# Mutating a minibinder against a peptidase S26 protein

The target is a peptidase S26 domain-containing protein from Alphaproteobacteria.

Target sequence: MARGSLIFFEPPGSPLLDKHFGEGPHLFGKRVLGLPGDVVSHEGAQVRVNGRVVGTRLEQTRLGLRLSPGPEGLIPRGCYYVGSDHPRGFDSRYAEVGFACSGQILGSGRAIL

Starting binder sequence: MGEIRIFVAEVLGKDYVIAVYEGKIYELPFSIFEEYARTGLLEEIEKKAIEYVEKTKKLLVFDGFVVNFDADDD

Co-folded model of the target and the binder:
Amino acid sequence: MARGSLIFFEPPGSPLLDKHFGEGPHLFGKRVLGLPGDVVSHEGAQVRVNGRVVGTRLEQTRLGLRLSPGPEGLIPRGCYYVGSDHPRGFDSRYAEVGFACSGQILGSGRAIL
Amino acid sequence: MGEIRIFVAEVLGKDYVIAVYEGKIYELPFSIFEEYARTGLLEEIEKKAIEYVEKTKKLLVFDGFVVNFDADDD
């Protein structure tokens, strides 16, 4: 799994998922922004992988549901930080998604452009 | 705005050509690459992919799963 790949995974269940994305099951497609062994840090609302900003956290959803800061520190073996550059992306910025780990991964893709 | 990113992906043993465009995931036909293989013109592939996506709006759907990309929490 290379940095920049597209990964398809089943996110953890949560009330936020059901409220915003309808009833499951759900399959998210996100970009791999952090690899096993990379280090995630949060500085205020900014989220960084190996020092490079990969996203900014919002405090809550448009419907007022609170969003929690995602995991920090070393990305475990078999796990990935996943996300996008969308300002409102629901991804590894938040604990409600966390890292995408091998048991959740159902597919992957390589960028060709 | 208007950036398109094109991927070749395998999901549950099946191969797809996928466009990520304006926060959504679309399926493209594999034939999109036949012209690139003949011409080598990357800019034409992007243009054709955008035209295809805008004309067909064929979102990627997988059996029994709702597919999300860049979908925000609203």

All structures here, and all verdicts on whether binding rises, falls or holds, are computed rather than measured.

1. What do serine in place of Asp73 and leucine in place of Asp74 do to the starting binder? Predicted binding is much stronger. These tail aspartates formed salt bridges with the target's Arg88 and Arg62, respectively. Now Ser73 rests against Arg88, while Leu74 hydrogen-bonds to it through the backbone and nestles among the target's Phe21, Thr61, Leu67, Phe90 and Tyr94. This largely nonpolar pocket plausibly suits leucine better than a charged group, though the two mutations are not tested separately. The variant becomes the template, the design on which further mutations are made.

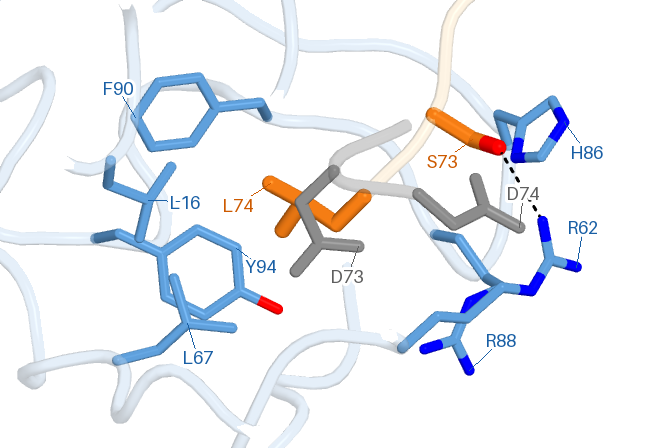
Serine in place of Asp73 and leucine in place of Asp74, with old side chains gray, new ones orange and target residues, including Arg62, Arg88 and Phe90, blue. Each close-up shows one of several predicted models, with close polar atoms joined by dashes; the text goes by what most predictions agree on, which may be fewer bonds.

2. How does the binder fare with histidine in place of Glu10 and isoleucine in place of Leu74? Predicted affinity is about the same, so the template stays. His10 keeps the backbone hydrogen bond to the target's Ser108. Ile74 fills much the same pocket as leucine, touching the target's Phe21, Thr61, Leu67 and Phe90, which suggests that either branched shape fits.

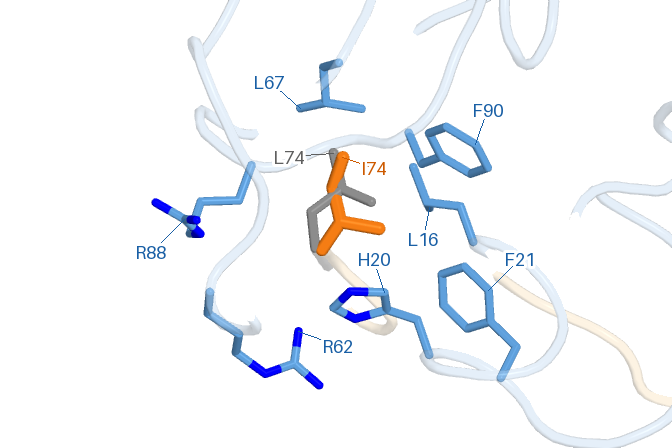
Isoleucine in place of Leu74, with the target's Phe21, Leu67 and Phe90.

3. What about proline in place of Phe7, together with alanine in place of Val20? This variant scores far below the template and is dropped. Phe7 lay against the target's Leu6, Arg31, Arg110 and Ala111, whereas Val20 had no consistent partner on the target. The new complex cannot be modelled reliably, so any explanation is tentative. Proline may distort the binder's first strand, which pairs with a target strand, and alanine may loosen the binder's own fold.

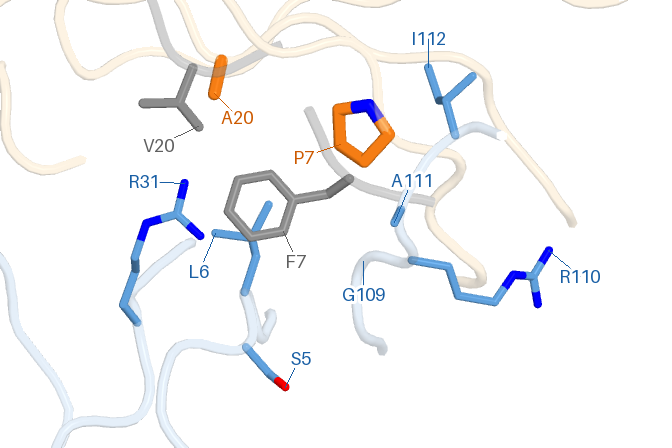
Proline in place of Phe7 and alanine in place of Val20, with the target's Leu6, Arg31 and Arg110.

4. Does tyrosine in place of Asp70 make a difference? Predicted binding hardly moves, and the template is kept. Like the aspartate, this loop tyrosine touches the target's Ser84. It also reaches the target's Arg31 and adds backbone hydrogen bonds to Gly29, Lys30 and Ser84. The contacts do not explain why these additions bring no gain.

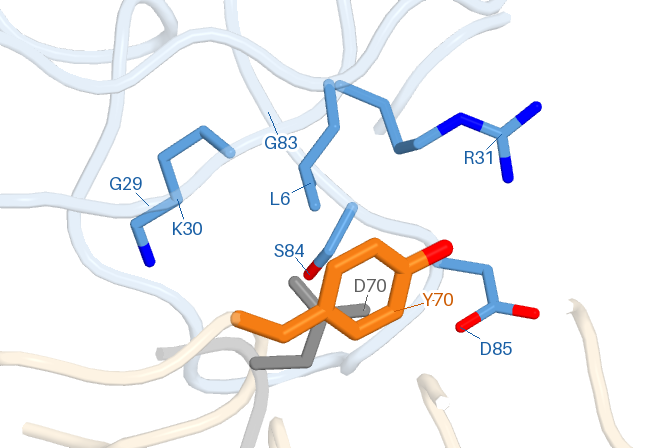
Tyrosine in place of Asp70, with the target's Gly29, Lys30, Arg31 and Ser84.

5. What follows from phenylalanine in place of Leu12 and aspartate in place of Leu74? The variant is predicted to bind more weakly and is set aside. Phe12 preserves leucine's contacts with the target's Leu106, but Asp74 leaves the nonpolar pocket, loses the backbone bonds to the target's Arg88 and only grazes Arg62. Since burying a charge is costly, the aspartate is the likelier cause.

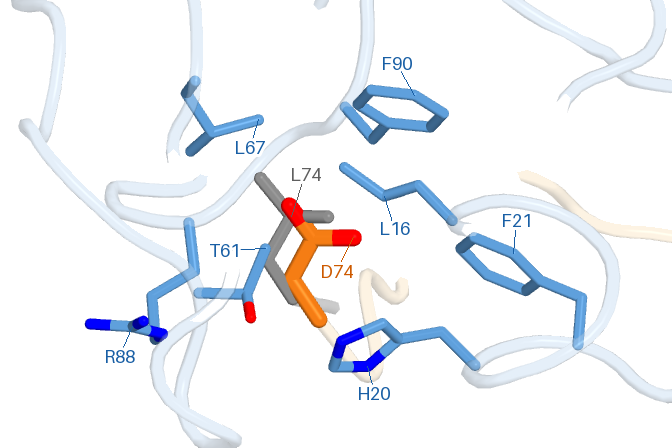
Aspartate in place of Leu74, with the target's Phe21, Leu67, Arg88 and Phe90.

6. How does glutamate in place of Arg5 compare? The mutation is computed to be favorable and joins the template. Arg5, on the binder's first strand, held a positive charge close to the target's Arg31, and glutamate forms a salt bridge there instead. The gain may come from ending the repulsion, from the new attraction, or from both.

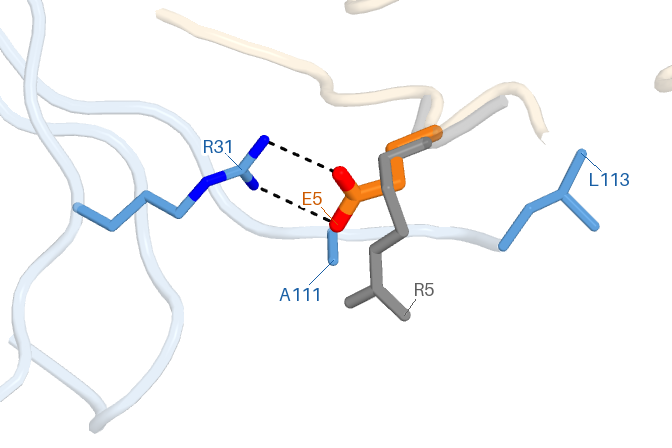
Glutamate in place of Arg5, with the target's Arg31, Ala111 and Leu113.

7. What happens with alanine in place of Leu42 and arginine in place of Phe65? Predicted affinity is higher, and both mutations are carried forward. Phe65 lay across the target's Pro25, His26, Leu27 and Leu106; arginine keeps the Pro25 contact and forms a salt bridge with the target's Glu10. Ala42 largely withdraws from the target's Leu113, which gains a contact with the binder's Tyr36 and a backbone bond with its Ile6. The new charge pair may outweigh the backbone bonds lost at the binder's Val66, but neither mutation can be credited alone.

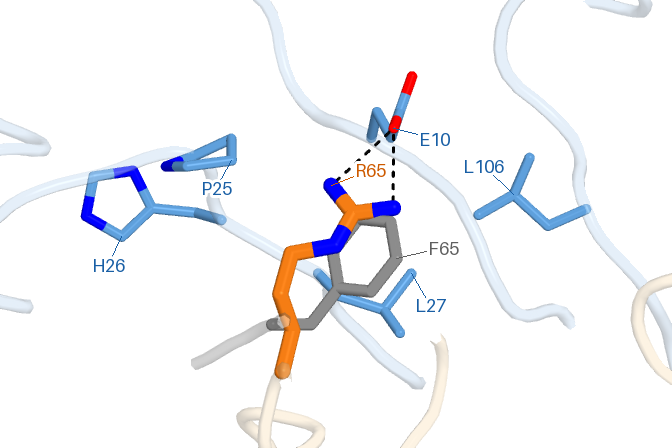
Arginine in place of Phe65, with the target's Glu10, Pro25 and Leu27.

8. Where do isoleucine in place of Tyr36 and glutamine in place of Leu74 leave the design? It scores about level with the template, which is retained. Ile36 still meets the target's Leu113 and also reaches Ile112. Gln74 gives up the pocket and hydrogen-bonds to the target's His20 backbone. These new contacts may offset the loss, so a nonpolar residue at position 74 is not essential in this combination.

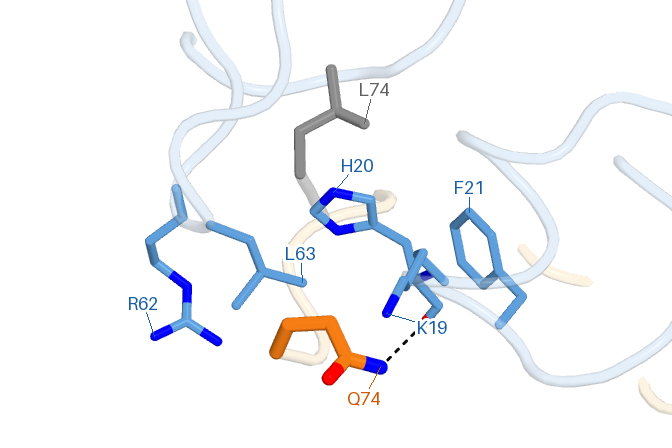
Glutamine in place of Leu74, with the old binder laid onto the new pose near the target's His20, Phe21 and Arg62.

9. What is the effect of asparagine in place of Glu5 and glutamate in place of Asp72? Predicted binding is essentially unchanged, and neither is adopted. Asn5 replaces the salt bridge to the target's Arg31 with a hydrogen bond, while Glu72 touches the target's Phe21 as aspartate did. That a neutral residue serves at position 5 suggests the earlier gain owes much to removing arginine's positive charge.

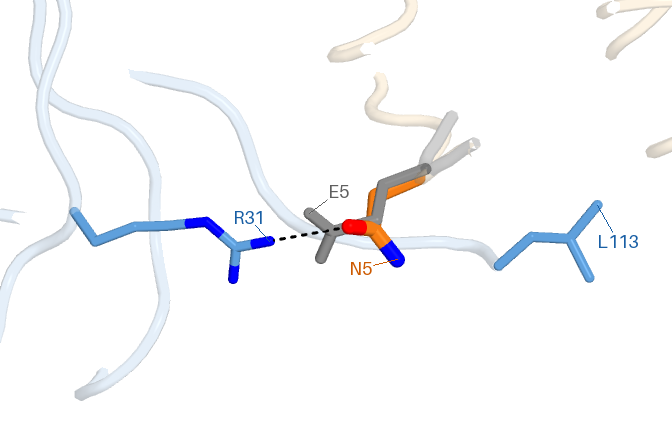
Asparagine in place of Glu5, with the target's Arg31 and Leu113.

10. Do methionine in place of Ile18 and lysine in place of Glu46 shift the prediction? The pair is computed to be roughly neutral, and the template stands. Met18 takes over isoleucine's contact with the target's Phe8, one nonpolar side chain standing in for another. Lys46 leans on the target's Leu113, which glutamate only brushed, without evident benefit.

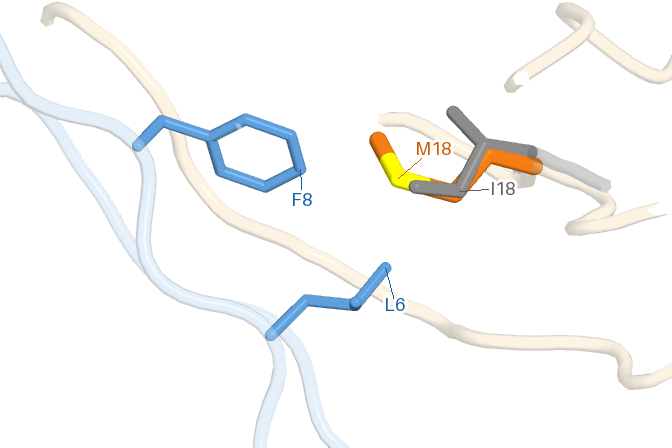
Methionine in place of Ile18, with the target's Leu6 and Phe8.

11. What comes of valine in place of both Ile25 and Phe62? This variant is predicted to bind more tightly and becomes the template. Ile25 only skimmed the target's Phe8 and Gly29, and Val25 makes no lasting contact. Val62 keeps the target's Leu27 but lets go of Phe8. Elsewhere, the binder's Arg65 settles against the target's Glu10, and the binder's Phe69 against the target's Arg31. Smaller side chains may let this loop seat better, although the contacts offer no clear explanation.

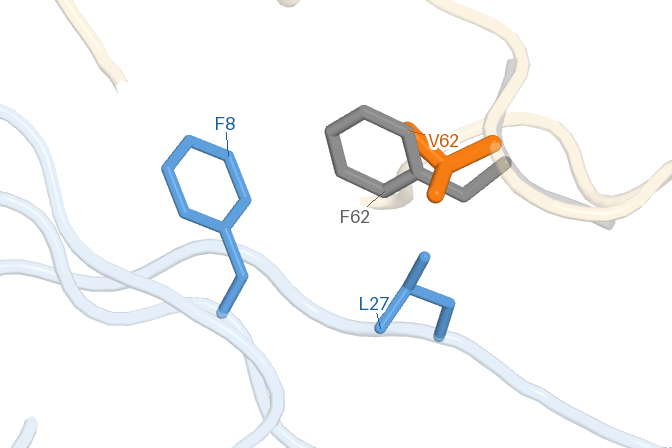
Valine in place of Phe62, with the target's Phe8 and Leu27.

12. How do phenylalanine in place of Ile6 and aspartate in place of Phe7 turn out? Predicted affinity is lower, so both are discarded. Phe6 still touches the target's Ile112 and Leu113 but loses the backbone bond to Leu113. Asp7 gains a salt bridge with the target's Arg31, yet the binder's Val8, Ile18 and Val20 lose contact with the target's Arg110, Phe8 and Leu6, respectively. The charge pair apparently cannot make up for looser packing, and either mutation could be responsible.

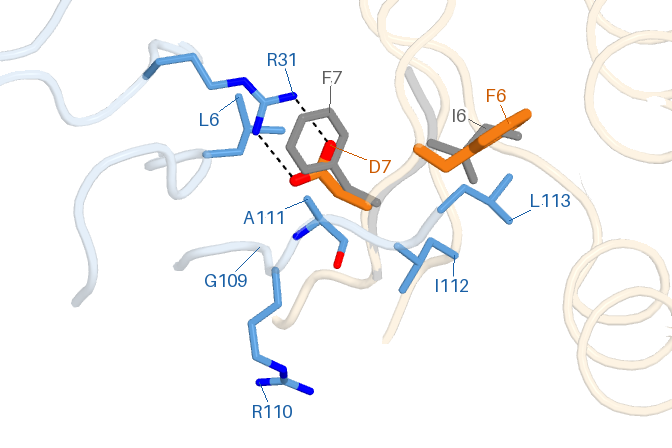
Phenylalanine in place of Ile6 and aspartate in place of Phe7, with the target's Leu6, Arg31, Ile112 and Leu113.

13. What if the binder carries lysine in place of Ala9 and phenylalanine in place of Leu12? Predicted binding is much weaker, and the template is unchanged. Ala9 sat just within reach of the target's Phe8, Ser108 and Gly109, and lysine presses against Phe8. Position 12 loses its backbone bond and packing with the target's Leu106, and the binder's Val11 parts from both Phe8 and Leu106. Because Phe12 keeps its contacts in variant 5, the likelier problem is a long, charged lysine prying up this end of the strand.

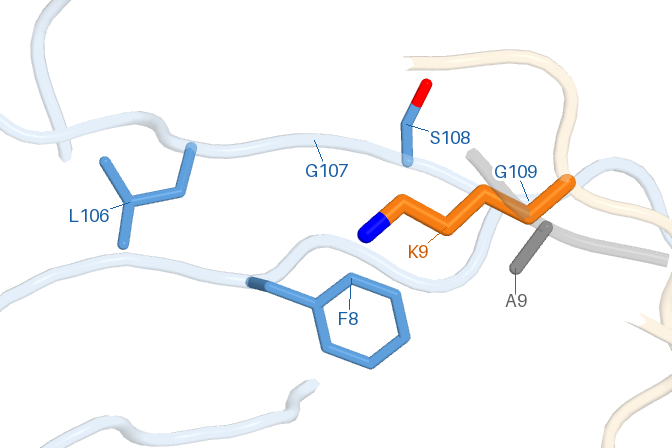
Lysine in place of Ala9, with the target's Phe8, Leu106, Ser108 and Gly109.

14. Does valine in place of Glu10 alter anything? The variant scores on a par with the template and is not taken up. Both residues make the same backbone hydrogen bond with the target's Ser108, as histidine does in variant 2. This position seems to contribute through its main chain, leaving the side chain fairly free.

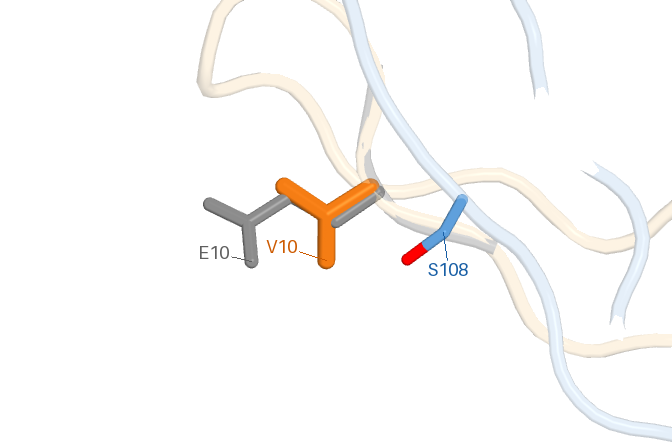
Valine in place of the binder's Glu10, with the target's Ser108.

15. And methionine in place of Ile6? Predicted affinity holds about steady, so isoleucine stays. Methionine preserves the backbone bonds and side-chain contacts with the target's Ile112 and Leu113. A flexible nonpolar chain appears to cover this greasy patch about as well as a branched one.

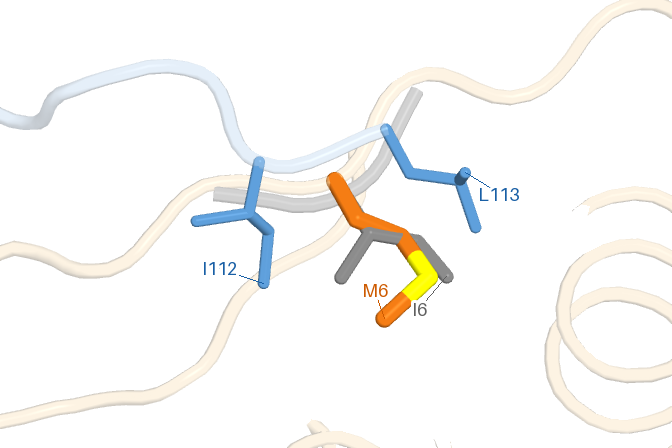
Methionine in place of Ile6, with the target's Ile112 and Leu113.

16. What does glutamate in place of Asn68 do? Predicted binding is much the same, and the template keeps asparagine. Glu68 retains the backbone bonds to the target's Leu27 and Gly29, still lies against Phe28 and also reaches Phe21. Either side chain permits those backbone bonds, which probably explains the tolerance.

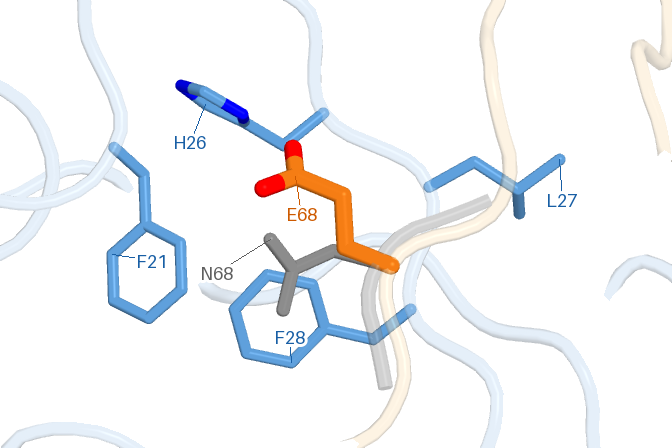
Glutamate in place of Asn68, with the target's Phe21, Leu27 and Phe28.

The best design overall is variant 11, which is predicted to bind far more tightly than the starting binder. Its mutated residues are Glu5, Val25, Ala42, Val62, Arg65, Ser73 and Leu74.

Final binder sequence: MGEIEIFVAEVLGKDYVIAVYEGKVYELPFSIFEEYARTGLAEEIEKKAIEYVEKTKKLLVVDGRVVNFDADSL

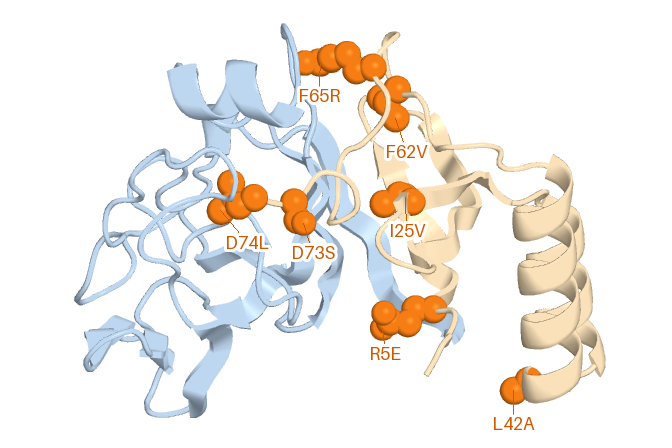
The whole final complex, with the target pale blue, the binder pale orange and the side chains that differ from the start as orange spheres.

Against this target, the predictions favor a binder whose residues 6 to 12 pair, backbone to backbone, with the target strand running from Leu106 to Leu113. Along that stretch they favor isoleucine or methionine at position 6, phenylalanine at 7 and a small residue at 9, while position 10 accepts varied side chains. Charge is best matched locally, with glutamate or neutral asparagine at binder position 5 facing the target's Arg31, and arginine at 65 facing the target's Glu10.

The binder's long loop and tail supply the other main grip. Position 68 bonds through its backbone to the target's Leu27 and Gly29, and leucine or isoleucine at 74 fills the pocket around the target's Leu67 and Phe90, though glutamine is tolerated alongside the binder's Ile36. Smaller side chains at binder positions 25, 42 and 62 are favored in the combinations tried.

The predictions argue against arginine at binder position 5. With less certainty, because these mutations come in pairs, they also disfavor proline or aspartate at 7, lysine at 9 and aspartate at 74.